# Tuning a minibinder against a DUF317 domain-containing protein

A leucine on an acidic loop is the landmark of this site on a DUF317 domain-containing protein from the Terrabacteria group. Nearby strands and loops carry more acidic side chains and several arginines.

Target sequence: MTGRFATARWAVVEDLGEGRWRLAITDEADDELGSFGLGVEGPWDPDVEPHVAFVLTQVGLALRGRRPWRDDELGAHRAPVLPLG

Starting binder, 67 residues: MSERYRFEFTLEELEVLMRALLEYRKYMKRNPNVSPEEREIYIRVRREVYGQFSEGEFDYVERKLQQ

Computed backbone of the complex, before any changes:
Amino acid sequence: MTGRFATARWAVVEDLGEGRWRLAITDEADDELGSFGLGVEGPWDPDVEPHVAFVLTQVGLALRGRRPWRDDELGAHRAPVLPLG
Amino acid sequence: MSERYRFEFTLEELEVLMRALLEYRKYMKRNPNVSPEEREIYIRVRREVYGQFSEGEFDYVERKLQQ
């Protein structure tokens, strides 16, 4: 786990339409290190965002900061991450 | 945008489309000259491609993309 995501810098949650979302983990250069299905559908707030934090902990990552999520220009929510432990 | 095309793809063929979308996303993030209209088209294509996967198929392809 830590090896694959050792250079992780961002969680990127892409809007796929119809309440569906895709979580990707990227490094600083935006190269995708891994991606995950979320298993939930719905609006970003309040349905999807809390579940993303749970999924991140399952792969050894935590969101960085108090209000970490920002919108990007490609229809995604992004937040900085750091390894747990 | 009046004409629409329909294609049928195997799961293996959809994997190729997903790899292409990942490379195009990197291009878009790194190229300051990408127009808002092109971004909207990319988002729509992404929705169409991902809309074809069941949950199990999505998990399978995502694992393959990491190899």

All structures and binding effects described here are computed, and none has been measured.

At the start, binder helix 1 faces target E14, D31 and D72, helix 2 runs from the loop leucine, target L74, to target L16, and helix 3 lies by target R22 and S35. Mutations are always in the binder, and target residues are marked as such.

## 1. G51Y

If G51Y is introduced, binding is predicted to weaken. G51, in helix 2, only grazes target R20, and the mutant cannot be placed reliably on the target. There may be too little room here for a ring. The starting design stays.

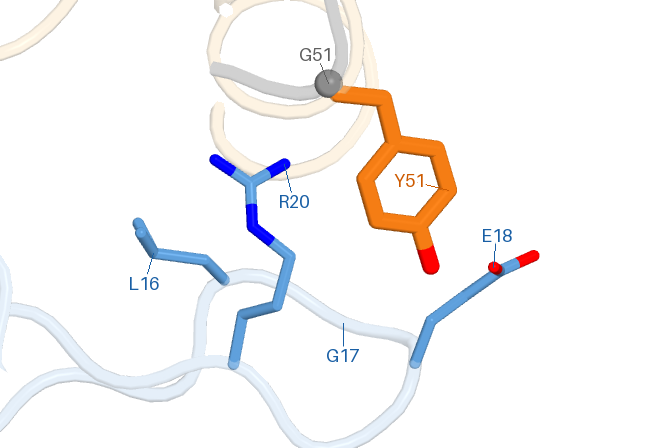
G51Y, with the old residue in gray, the new one in orange, and target L16, G17, E18 and R20 in blue. Each close-up shows one of several predicted models, with close polar atoms joined by dashes; only those that persist from model to model count as bonds in the text.

## 2. L22I

Compared with the starting design, L22I is predicted to enhance affinity greatly. The helix 1 leucine hardly reaches target R22 and E32, whereas isoleucine rests against both. Nearby, binder R25 gains salt bridges to target D30 and D72, while binder K29 loses its bridge to the latter. Branching closer to the backbone probably fits this surface better. L22I is carried forward.

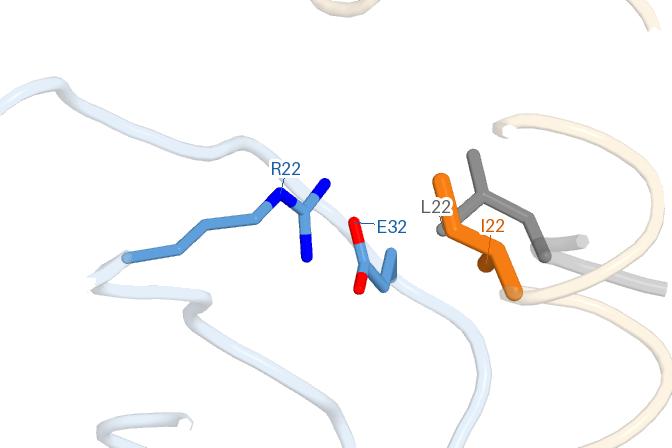
L22I beside target R22 and E32.

## 3. R47N

With the best design so far as the baseline, R47N sharply lowers predicted affinity. R47, in helix 2, forms a salt bridge with target D15 and lies over target L16 and G17. Asparagine still touches target L16 and hydrogen bonds to its backbone, but this apparently cannot replace the lost charge and reach. R47 stays.

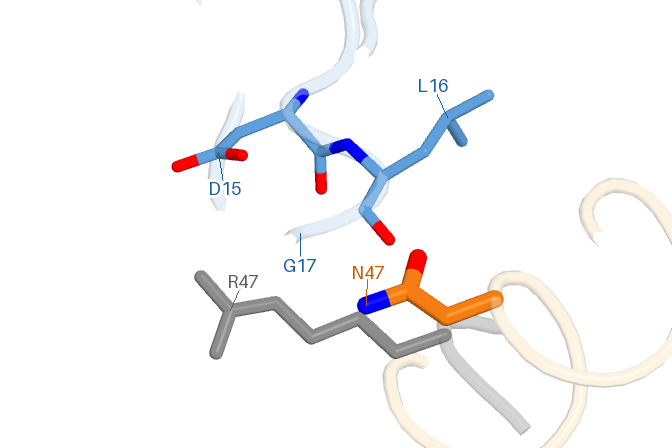
R47N with target D15, L16 and G17.

## 4. K26Y, R30E, E62Y

The predicted consequence of K26Y, R30E and E62Y is much weaker binding. In helix 1, K26 pairs with target D31 and R30 bonds to the backbone of target A29. In helix 3, E62 pairs with target R22. The mutant has no dependable pose and is dropped. Poorer charge matching is a likely cause, though no single mutation can be blamed.

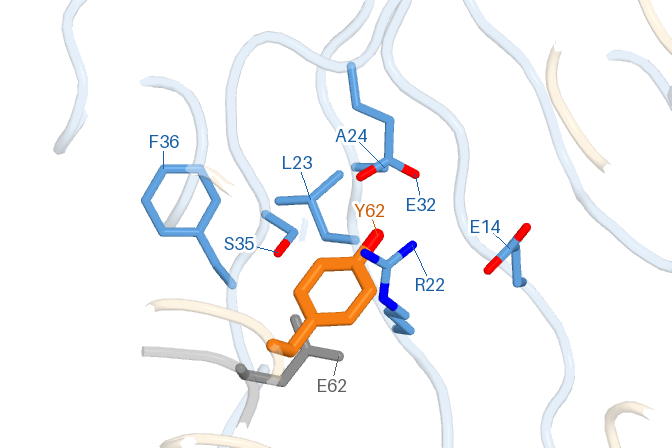
E62Y laid onto the earlier design's pose, near target R22, E32, S35 and F36.

## 5. R46Q, R47F, L65Y

If R46Q, R47F and L65Y are introduced, binding is expected to weaken severely. The helix 2 arginines pair with target E14 and D15, while L65 in helix 3 only skims the target. No convincing complex emerges, plausibly because those acids lose their partners, but the mutations are not separated. None is kept.

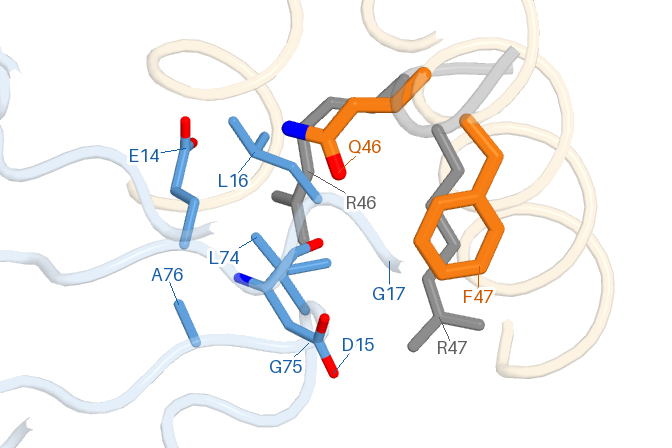
R46Q and R47F laid onto the earlier design's pose, near target E14, D15, L16 and L74.

## 6. I22S, R39K, Y42F

Compared with the best design so far, I22S, R39K and Y42F are predicted to reduce affinity. Serine trades packing against target R22 and E32 for a hydrogen bond to the latter. In helix 2, K39 and F42 still touch target L74, and K39 keeps the salt bridge to target E73. Lost packing at binder position 22 is therefore the likeliest cause, though unproven. The mutant is dropped.

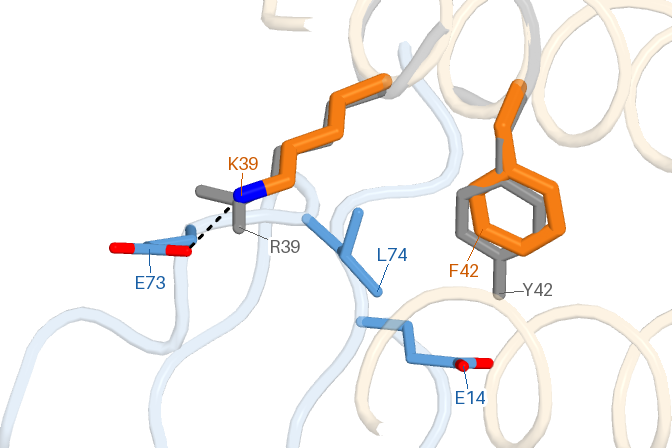
R39K and Y42F with target E14, E73 and L74.

## 7. R39K, S54D, F58V

Against the same baseline, R39K, S54D and F58V raise predicted affinity. K39 keeps the contacts with target E73 and L74, and loop residue 54 still just brushes target R20. In helix 3, valine gives up phenylalanine's packing against target L16 and G37. New hydrogen bonds join binder Y42 to target E14 and the binder F53 backbone to target R20. The binder may settle more favorably, but the credit cannot be divided. All three are carried forward.

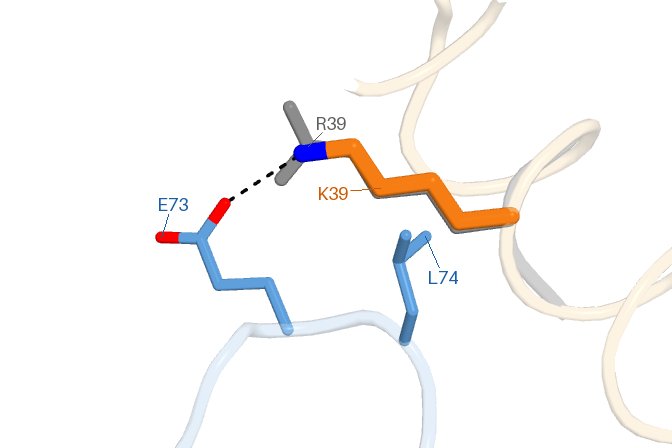
R39K beside target E73 and L74.

## 8. K29R

The predicted consequence of K29R is stronger binding. The helix 1 lysine lies against target D30 and L74 without forming a salt bridge. Arginine bridges to target D30 and D72 and rests against target R78 despite their like charge, while binder R25 switches to target E14 and E32. The broad guanidinium group probably spans the acids better than an amine can. K29R is carried forward.

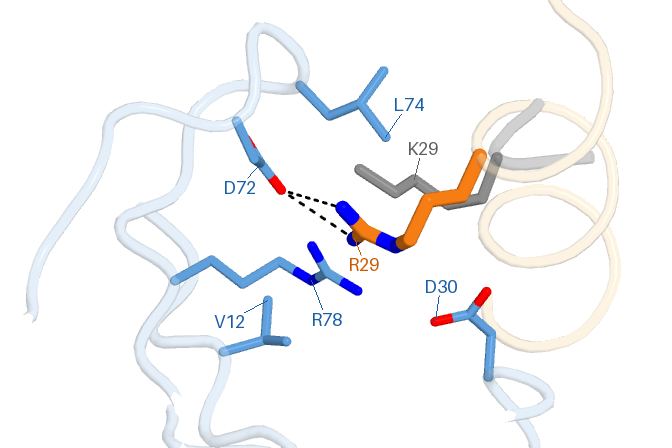
K29R among target D30, D72, L74 and R78.

## 9. F53V

If F53V is introduced, modelled binding weakens greatly. This loop residue hydrogen bonds to target R20 through its backbone both before and after, so its own contacts do not explain the result. Elsewhere, binder R30 loses its salt bridge to target D30. The ring may help maintain the binder's shape, and F53 stays.

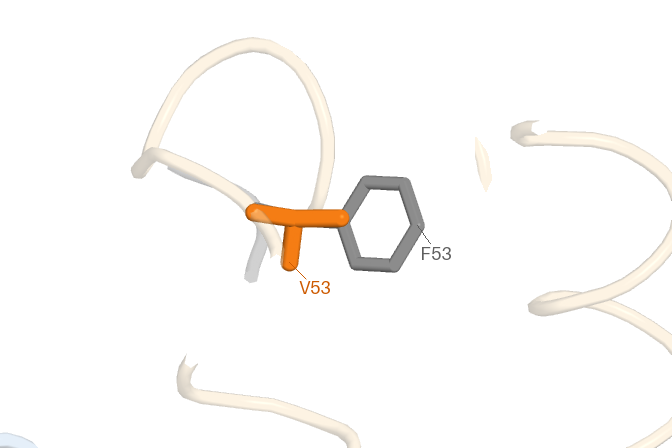
F53V, with no target residue close enough to be drawn.

## 10. E62K

Compared with the best design so far, E62K is predicted to reduce affinity sharply. E62 now forms a salt bridge with target R4 and hydrogen bonds with target S35. Lysine merely touches that serine, and binder E55 loses its bonds to the backbone of target L38 and G39. A positive charge near the target's arginines likely loosens helix 3. E62 stays.

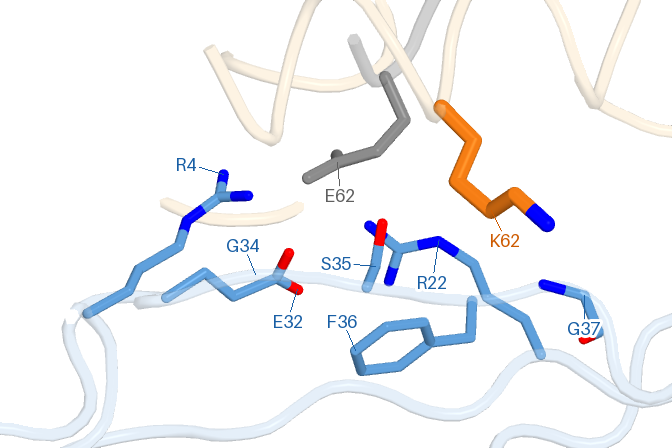
E62K among target R4, R22, E32 and S35.

## 11. R46P

With the same baseline, R46P lowers computed affinity steeply. R46 pairs with target E14, lies against target L16 and bonds to the backbone of target D15, L74 and G75. The mutant has no reliable pose. Proline cannot supply these polar contacts and may also distort helix 2, so the loss could be partly structural. R46 stays.

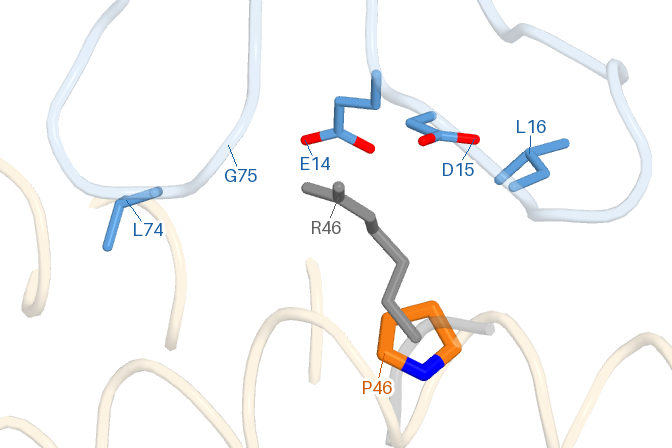
R46P with target E14, D15, L16, L74 and G75.

## 12. R29D

The predicted consequence of R29D is far weaker binding. Arginine bridges target D30 and D72, whereas with aspartate the binder's placement becomes uncertain. Repulsion from those acids presumably outweighs any attraction to target R78. R29 stays.

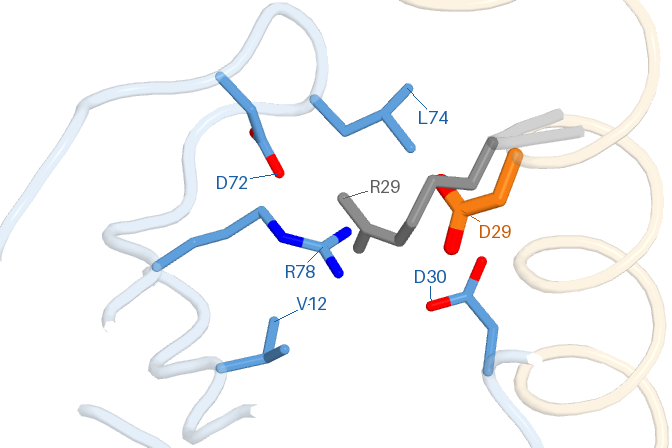
R29D among target D30, D72 and R78.

## 13. R46M

If R46M is introduced, binding is expected to weaken greatly. Methionine still rests against target L16 but loses the salt bridge to target E14 and the backbone hydrogen bonds. Because methionine suits a helix well, this suggests that the position needs arginine's charged, hydrogen-donating tip. The mutant is dropped.

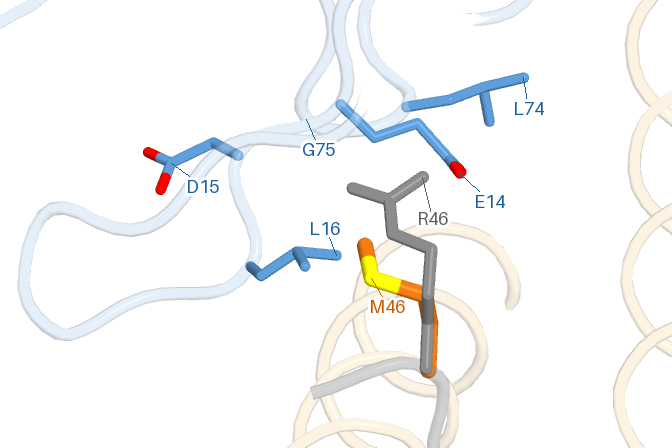
R46M with target E14, D15, L16, L74 and G75.

## 14. Y42L

Compared with the best design so far, Y42L is predicted to reduce affinity greatly. Tyrosine hydrogen bonds to target E14, while leucine only grazes target L74. Binder R46, a helical turn away, also loses its hold on target D15, L16 and L74, so tyrosine may help position it. Y42 stays.

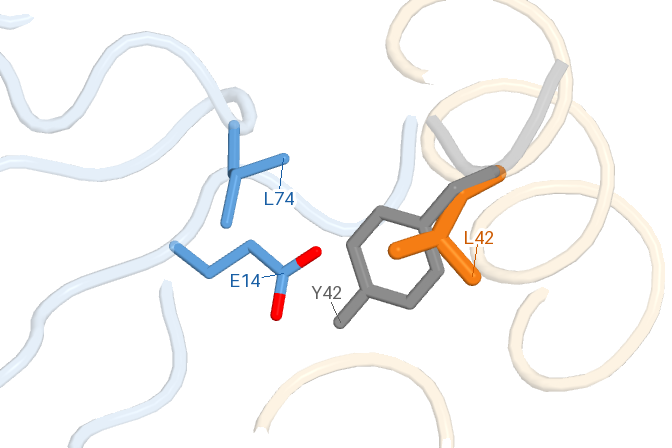
Y42L beside target E14 and L74.

## 15. M28L

With the same baseline, M28L leaves predicted affinity about level. Either side chain at this helix 1 position sits against target L74, suggesting that a similar hydrophobic group is enough. Binder R30 loses its salt bridge to target D30 at no evident cost. M28 stays.

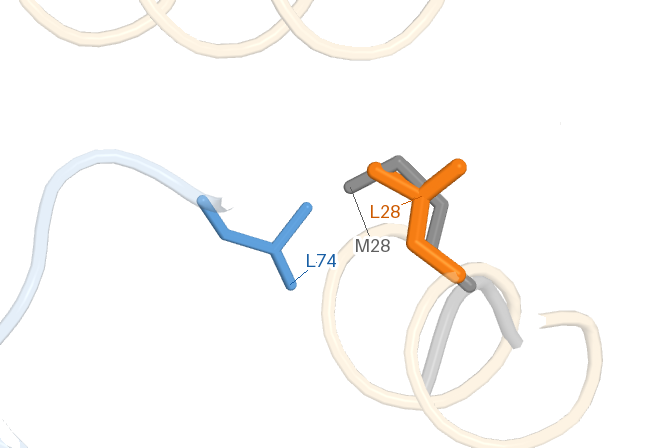
M28L beside target L74.

## 16. R29L, F53D, E55M

The predicted consequence of R29L, F53D and E55M is much weaker binding. L29 touches target D30 and L74 but cannot form arginine's salt bridges. F53 bonds to target R20, and E55 in helix 3 to the backbone of target L38 and G39, whereas their replacements make no lasting contact. The binder also shifts on the target. Any of these changes could contribute, and none is kept.

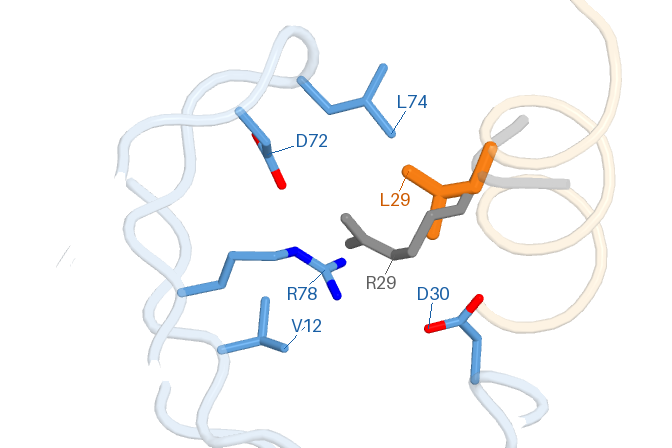
R29L among target D30, D72, L74 and R78.

## 17. R29D, R30Y, Q66W

If R29D, R30Y and Q66W are introduced, modelled binding weakens severely. D29 pairs with target R78 but sits near the like-charged target D30, to which Y30 also loses arginine's salt bridge. Y30 adds a bond to the backbone of target E28, and W66 in helix 3 extends glutamine's contact with target R4 to target G34, S35 and F36. These additions apparently cannot offset the poorer charge match, consistent with R29D alone. The mutant is dropped.

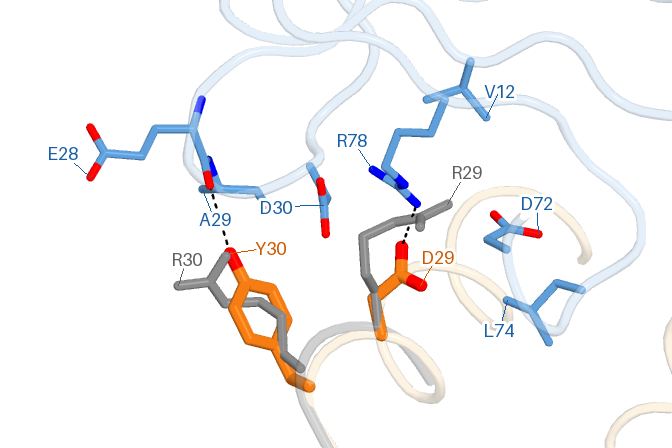
R29D and R30Y with target E28, A29, D30, D72 and R78.

## What this target wants from a binder

The best design overall is mutant 8, which carries L22I, K29R, R39K, S54D and F58V. It is predicted to bind far better than the start, and its interface is modelled with confidence.

Final sequence: MSERYRFEFTLEELEVLMRALIEYRKYMRRNPNVSPEEKEIYIRVRREVYGQFDEGEVDYVERKLQQ

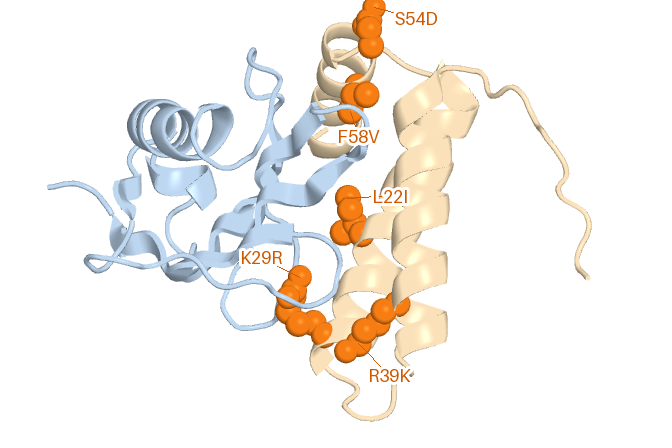
The final complex, with the target in pale blue, the binder in pale orange and side chains that differ from the start as orange spheres.

The predictions favor arginines facing the target's acids: binder R46 at target E14 and the surrounding backbone, binder R47 at target D15, and binder R29 between target D30 and D72, where lysine does less well. Near target R4 and S35 the preference reverses, and binder position 62 favors glutamate.

Among uncharged binder residues, they favor isoleucine at 22 for packing, tyrosine at 42 for its bond to target E14, and phenylalanine at 53, for reasons the contacts leave open. Target L74 is covered by binder M28, K39 and I43, with leucine serving about as well at 28.

The predictions argue against neutralizing or reversing the matched charges, putting proline at binder position 46, placing a bulky ring at 51, or replacing the rings at 42 and 53 with smaller aliphatic groups.